Nanobody variants against a cupin type-2 domain-containing protein

Our target was a cupin type-2 domain-containing protein, possibly just one domain of it, with this sequence: MHVTRNHPGTQPGPAECFTGSVWLDEIAAPPAPSRLRMFSVRFAPGAHTAWHRHPHGQVLHVLEGEGRVQRKGGAVETIRAGDTVWIEPDEWHWHGAGPRTFMTHIAVVEAAADGTTTQWDAHVGPEEYAAGASPDTRT

The binder was a nanobody, which began as: EVQLVESGGGLVQPGRSLTLSCAASGFRKVAYTAGWYRQAPGKQRELVAAIMDDRIISADSVKGRFTISRDNAKNSIYLQMNSLRPEDTALYYCAARIIIAGYTYWGQGTQVTVSS

Predicted starting complex, target first:
Amino acid sequence: MHVTRNHPGTQPGPAECFTGSVWLDEIAAPPAPSRLRMFSVRFAPGAHTAWHRHPHGQVLHVLEGEGRVQRKGGAVETIRAGDTVWIEPDEWHWHGAGPRTFMTHIAVVEAAADGTTTQWDAHVGPEEYAAGASPDTRT
Amino acid sequence: EVQLVESGGGLVQPGRSLTLSCAASGFRKVAYTAGWYRQAPGKQRELVAAIMDDRIISADSVKGRFTISRDNAKNSIYLQMNSLRPEDTALYYCAARIIIAGYTYWGQGTQVTVSS
């Protein structure tokens, strides 16, 4: 058993993977045989991921604020504090904050045997992001 | 700005050695895994060797001949290639995967040609 104290410094989300301001903290990366990887991710209003997928899926759990998530071919869905999202293995998706609020979520992924957690693709354009937007907000 | 710059490629005779170097910049205190990949004409890019924390992974075709190493103080990644063969001819890419986001940065590649 090991208790991790004094969280390592927060990292900014790289612009290749995110639009807007995003802050990431690695909460857990236990050694083998575990492949769990756990992150805390905070999005500024309007900030969001590019399209991406995970070989073994992803759990998102929203801690605070209001966000958006969309699977490829699906509608943009609103998610709120207390909501949990299961994203299927290899399912292309994106997520982020709504246009007027910060959103913080926990992310849990399982690394593949080669250590891969994520494959990234193109950024989500303003029109795709706005498809689920509240009428009264802009980012 | 994140950049990976490879060097050390060239034309060499079979049986000779080369050392490839990769200078990584823009990774201010960001943890990443490092690797070397290669792509021969008409083939898919394949893993040659990678360092994942304290573990090294190498392709079976290069085990015993190629050694990956990493200097974290200089943010540099090296590939020592010994006993080179014509089938090692390829464009060699340095790769760095940011652990926290899982994003992979790629260099532009350095050509290695093994022929008489």

The site we'll be looking at combined two target loop stretches, Q11 to F18 and G115 to T118, with the strand residues L24, D25, E26, F39 and W120. Numbering is sequential along each chain and follows no antibody scheme. Every structure and binding effect I describe was computed, not measured. Each mutant was made from the best design so far, which I'll call the current lead.

1. When R55->M was introduced into the starting design, predicted binding weakened. This removed a positive charge from CDR2, but neither version could be placed reliably on the target, so I have no contacts to explain it. The start remained the current lead.

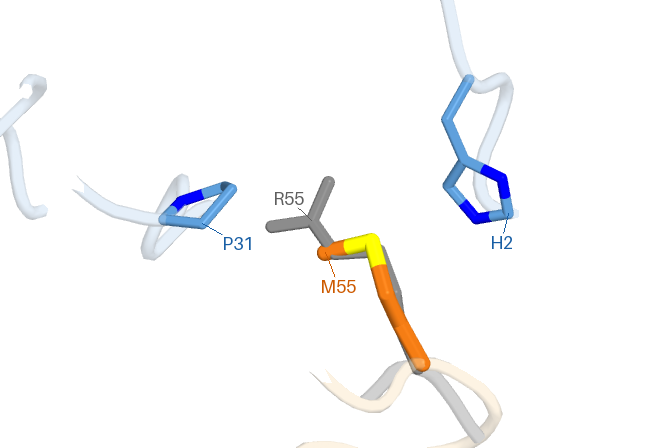
R55->M near target H2 and P31, with the old binder laid onto the new pose, the old side chain gray, the new one orange and target residues blue. In every panel, a dashed line is a polar contact in that particular model; the text follows the consensus of the predictions, so the two can differ.

2. Here was my read on A101->V: probably a gain in predicted affinity. The model now settled on a pose, with this CDR3 valine against target P14, C17 and F18 and its backbone hydrogen-bonded to W120. The larger side chain plausibly filled a hydrophobic patch better than alanine could. This mutant became the current lead.

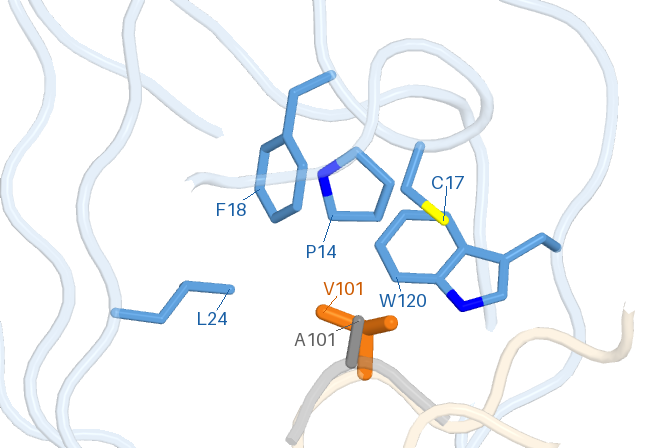
A101->V with target P14, C17, F18, L24 and W120.

3. One would have expected the V30->Y mutant to bind far more tightly than the current lead. In CDR1, valine had only grazed target Q11. Tyrosine lay against Q11, P12 and P14 and hydrogen-bonded to the P12 backbone, while binder K29 also reached P12. Aromatic rings stack well on prolines, which probably helped. Y30 was carried forward.

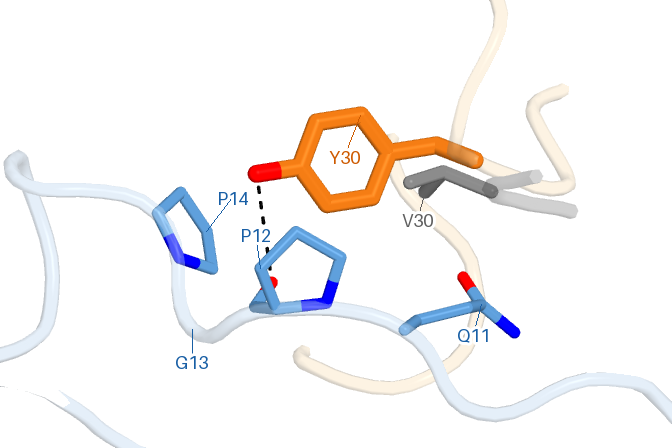
V30->Y with target Q11, P12, G13 and P14.

4. Y105->L was evaluated next, and was predicted to bind about as strongly as the current lead. Leucine lost this CDR3 tyrosine's packing and hydrogen bond with target E16. The backbone of binder V2 picked up a bond to E16, perhaps compensating. Y105 stayed.

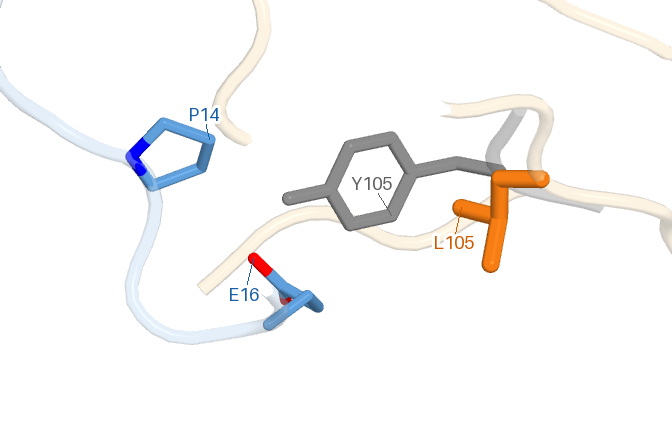
Y105->L with target P14 and E16.

5. The computed effect of Y30->N + I100->S on binding was negative. Asparagine lost tyrosine's hold on the target loop. In CDR3, I100 had rested against target Q11, L24, D25, E26 and F39, whereas serine kept only L24. The pose shifted, with binder K29 leaving P12 and binder R97 bonding to the target's D114 backbone. Either mutation could have been responsible, and neither was kept.

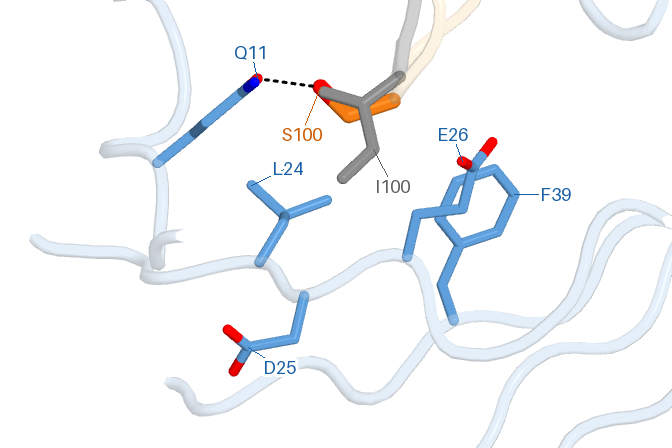
I100->S with target Q11, L24, D25, E26 and F39.

6. When Y103->T went into the current lead, modelled binding weakened. This CDR3 tyrosine had covered target E16, C17 and W120; threonine instead hydrogen-bonded to the T118 backbone. As the pose moved, binder R97 met target G115 and binder I99 met E26 and F39, but CDR1 lost contacts with Q11 and P12. The ring, which stayed, may have helped position the whole nanobody.

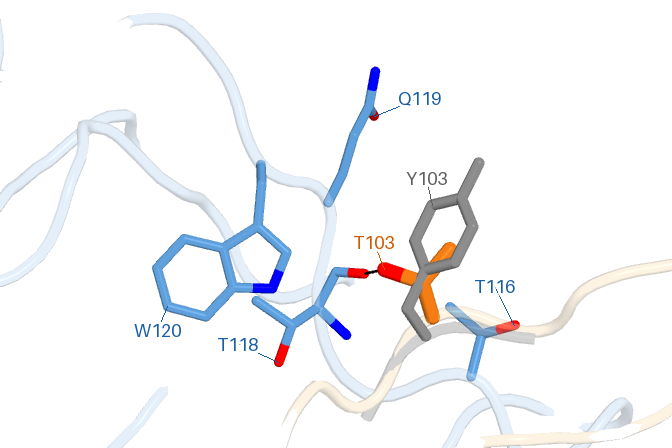
Y103->T with target T116, T118, Q119 and W120, the old binder laid onto the new pose.

7. My read on Y30->F was a probable large loss in predicted affinity. Phenylalanine lacked only the hydroxyl, yet it lost the bond to the target's P12 backbone and the packing against Q11 and P12, keeping just P14. I inferred that the hydroxyl anchored the ring along the loop. Y30 was retained.

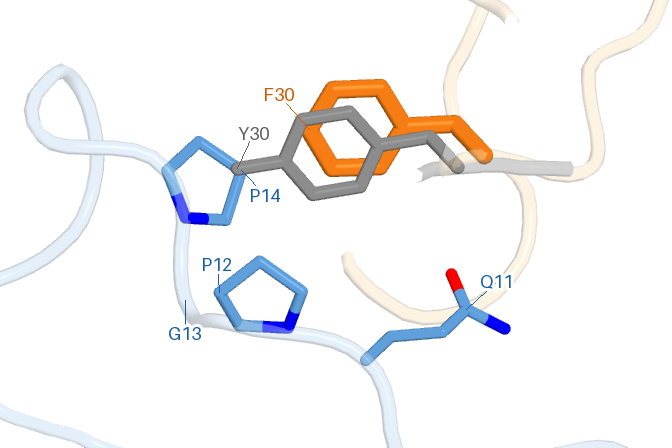
Y30->F with target Q11, P12, G13 and P14.

8. One would have expected R97->P + Y103->G to bind far more weakly than the current lead. In CDR3, R97 had merely brushed target G115, T116 and T117, while Y103 had lain against E16, C17 and W120. The mutant had no dependable placement and was dropped. Losing the ring or altering the loop's backbone preferences could each have contributed.

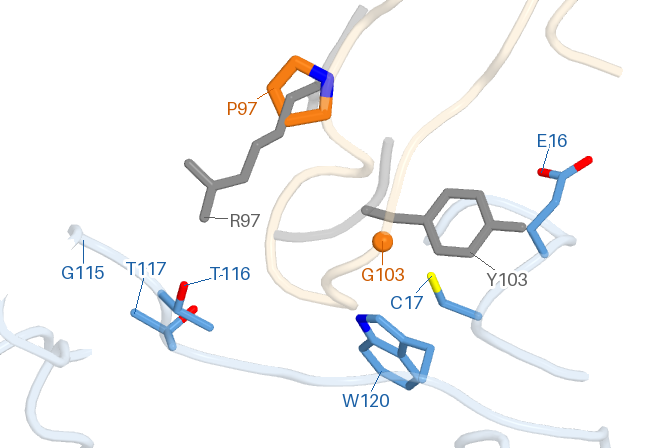
R97->P + Y103->G laid onto the earlier design's pose, with target E16, C17, G115, T116, T117 and W120.

9. Y103->I was evaluated, and was predicted to bind much more weakly than the current lead. Tyrosine's contacts with target E16, C17 and W120 gave way to an uncertain pose. Hydrophobicity alone apparently could not replace the flat, hydroxyl-bearing ring, and Y103 stayed.

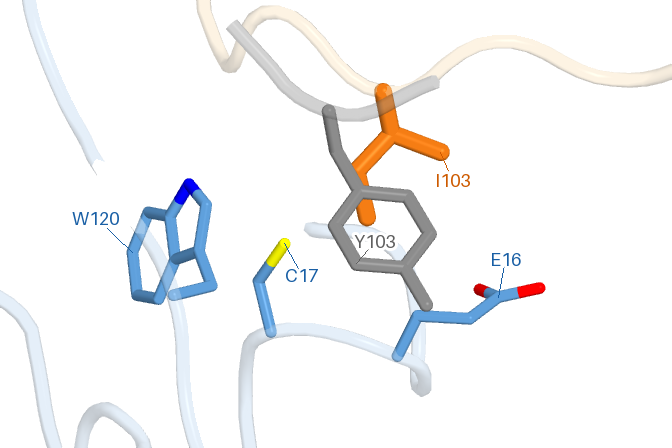
Y103->I with target E16, C17 and W120.

10. The predicted effect of I100->T + Y103->K was negative. The nanobody sat differently: threonine left isoleucine's patch around target L24 for P14 and W120, bonding to W120 through its backbone. Lysine lost tyrosine's contacts and only skimmed target D114, G115 and T116. I couldn't separate the two effects, and neither mutation went forward.

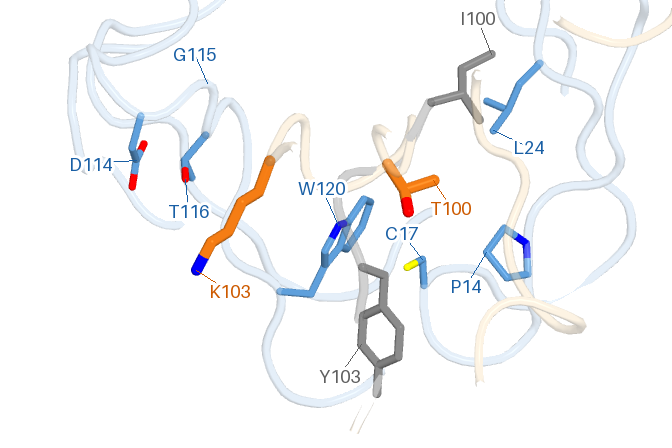
I100->T + Y103->K with target P14, C17, L24, D114, G115, T116 and W120.

11. When I98->L + I100->E was introduced, predicted binding weakened sharply. In CDR3, leucine firmed up a faint contact with target P14. Glutamate kept Q11 and F39 but lost L24, D25 and E26, possibly repelled by the acidic pair. Binder Y30 also lost Q11. New contacts from binder M52 and R97 to target D114 through T116 apparently did not compensate, and the pair was discarded.

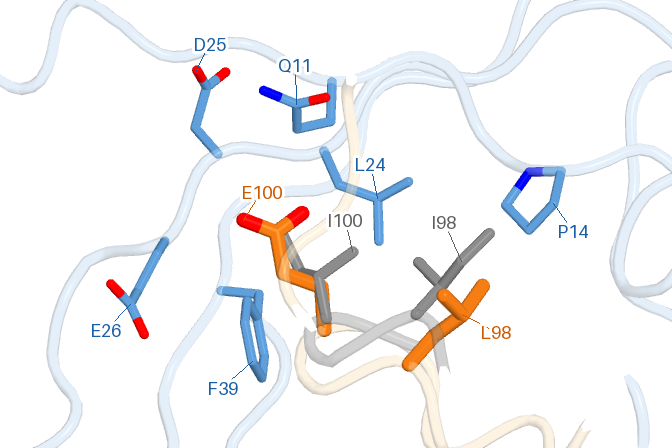
I98->L + I100->E with target Q11, P14, L24, D25, E26 and F39.

12. Here was my read on V101->I: probably no real difference in computed affinity. Like valine in the current lead, isoleucine touched target P14, C17, F18, L24 and W120 and made the backbone bond to W120, although binder I100 lost Q11. The patch seemed to tolerate the extra carbon without rewarding it. V101 stayed.

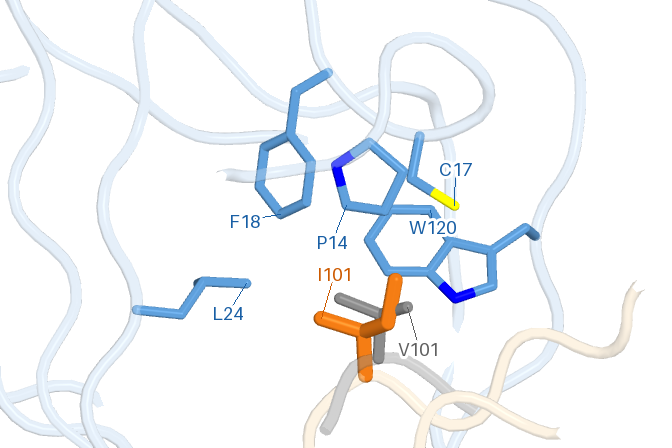
V101->I with target P14, C17, F18, L24 and W120.

13. One would have expected K29->D + I100->S to bind more weakly than the current lead. Aspartate gave up lysine's packing against target P12 and scarcely reached Q11. Serine traded isoleucine's broad contact for a hydrogen bond to Q11. Lost packing at either position could have explained the result, and the lead was unchanged.

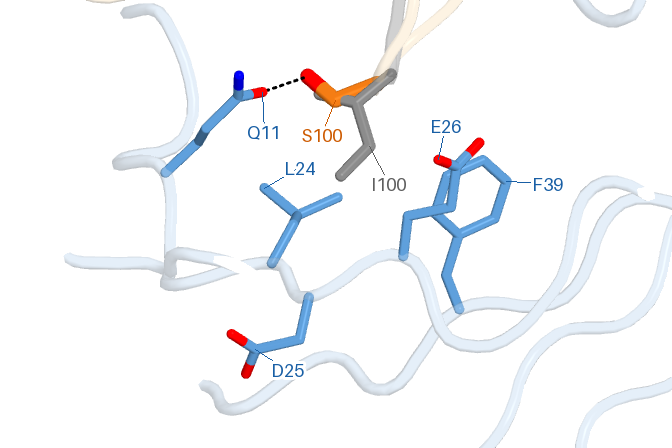
I100->S with target Q11, L24, D25, E26 and F39.

14. R97->N was evaluated, and was predicted to bind about as well as the current lead. Arginine's glancing contacts with target G115, T116 and T117 disappeared, and asparagine made no lasting ones, suggesting that they had contributed little. R97 remained.

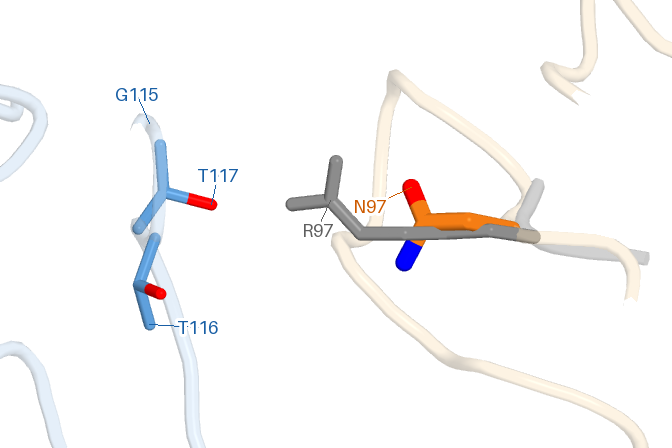
R97->N with target G115, T116 and T117.

15. The modelled effect of Y105->W was essentially neutral. Tryptophan preserved the packing and hydrogen bond with target E16 and added P14, while binder I100 lost Q11. A larger ring brought no evident net benefit, so Y105 stayed.

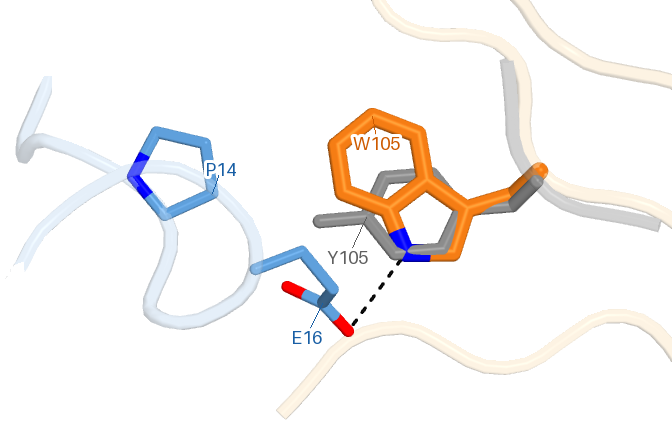
Y105->W with target P14 and E16.

16. When A31->D + G102->D was introduced, predicted binding improved. In CDR1, D31 kept alanine's backbone bond to target Q11 and added packing and a side-chain hydrogen bond there. In CDR3, glycine had hovered near target T117, T118 and W120; D102 hydrogen-bonded to the backbone of T117 and T118. Binder I100 lost Q11. Both carboxylates plausibly found hydrogen-bond donors, so I couldn't credit either alone. Both were kept.

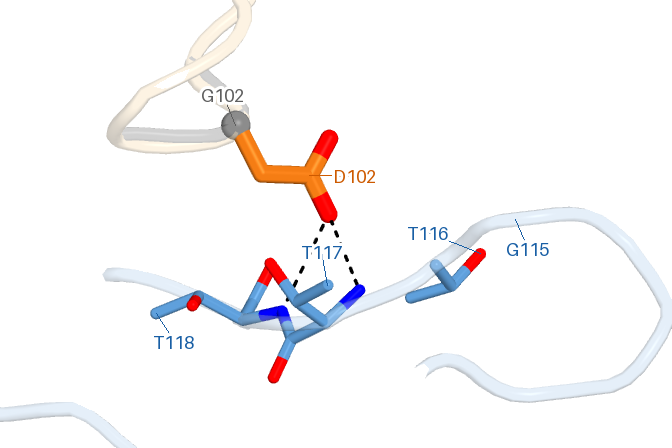
G102->D with target G115, T116, T117 and T118.

The best design overall carried V30->Y + A31->D + A101->V + G102->D and was predicted to bind far better than the start. Its sequence was: EVQLVESGGGLVQPGRSLTLSCAASGFRKYDYTAGWYRQAPGKQRELVAAIMDDRIISADSVKGRFTISRDNAKNSIYLQMNSLRPEDTALYYCAARIIIVDYTYWGQGTQVTVSS

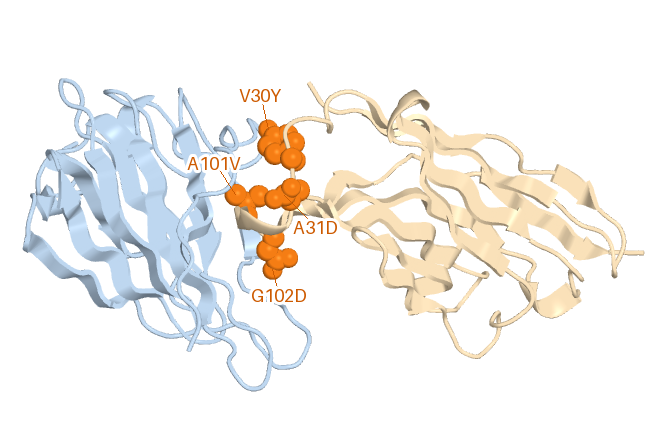
The whole final complex, with the target pale blue, the binder pale orange and side chains that differ from the start as orange spheres.

So what did this target want? The predictions favored an interface carried by CDR1 and CDR3. They favored tyrosine at binder position 30, hydroxyl included, against the target's P12 and P14; valine or isoleucine at 101 for the hydrophobic patch around F18; and tyrosine at 103 against E16, C17 and W120. Isoleucine at 100 appeared to suit the strand surface at L24 to E26, though it was only ever changed alongside another residue. Aspartates at 31 and 102 were favored together, bonding to target Q11 and the T117 and T118 backbone.

Binder position 105 tolerated leucine or tryptophan, and 97 tolerated asparagine. The predictions argued against replacing either Y30 or Y103 and, less directly, against small polar or acidic side chains at 100.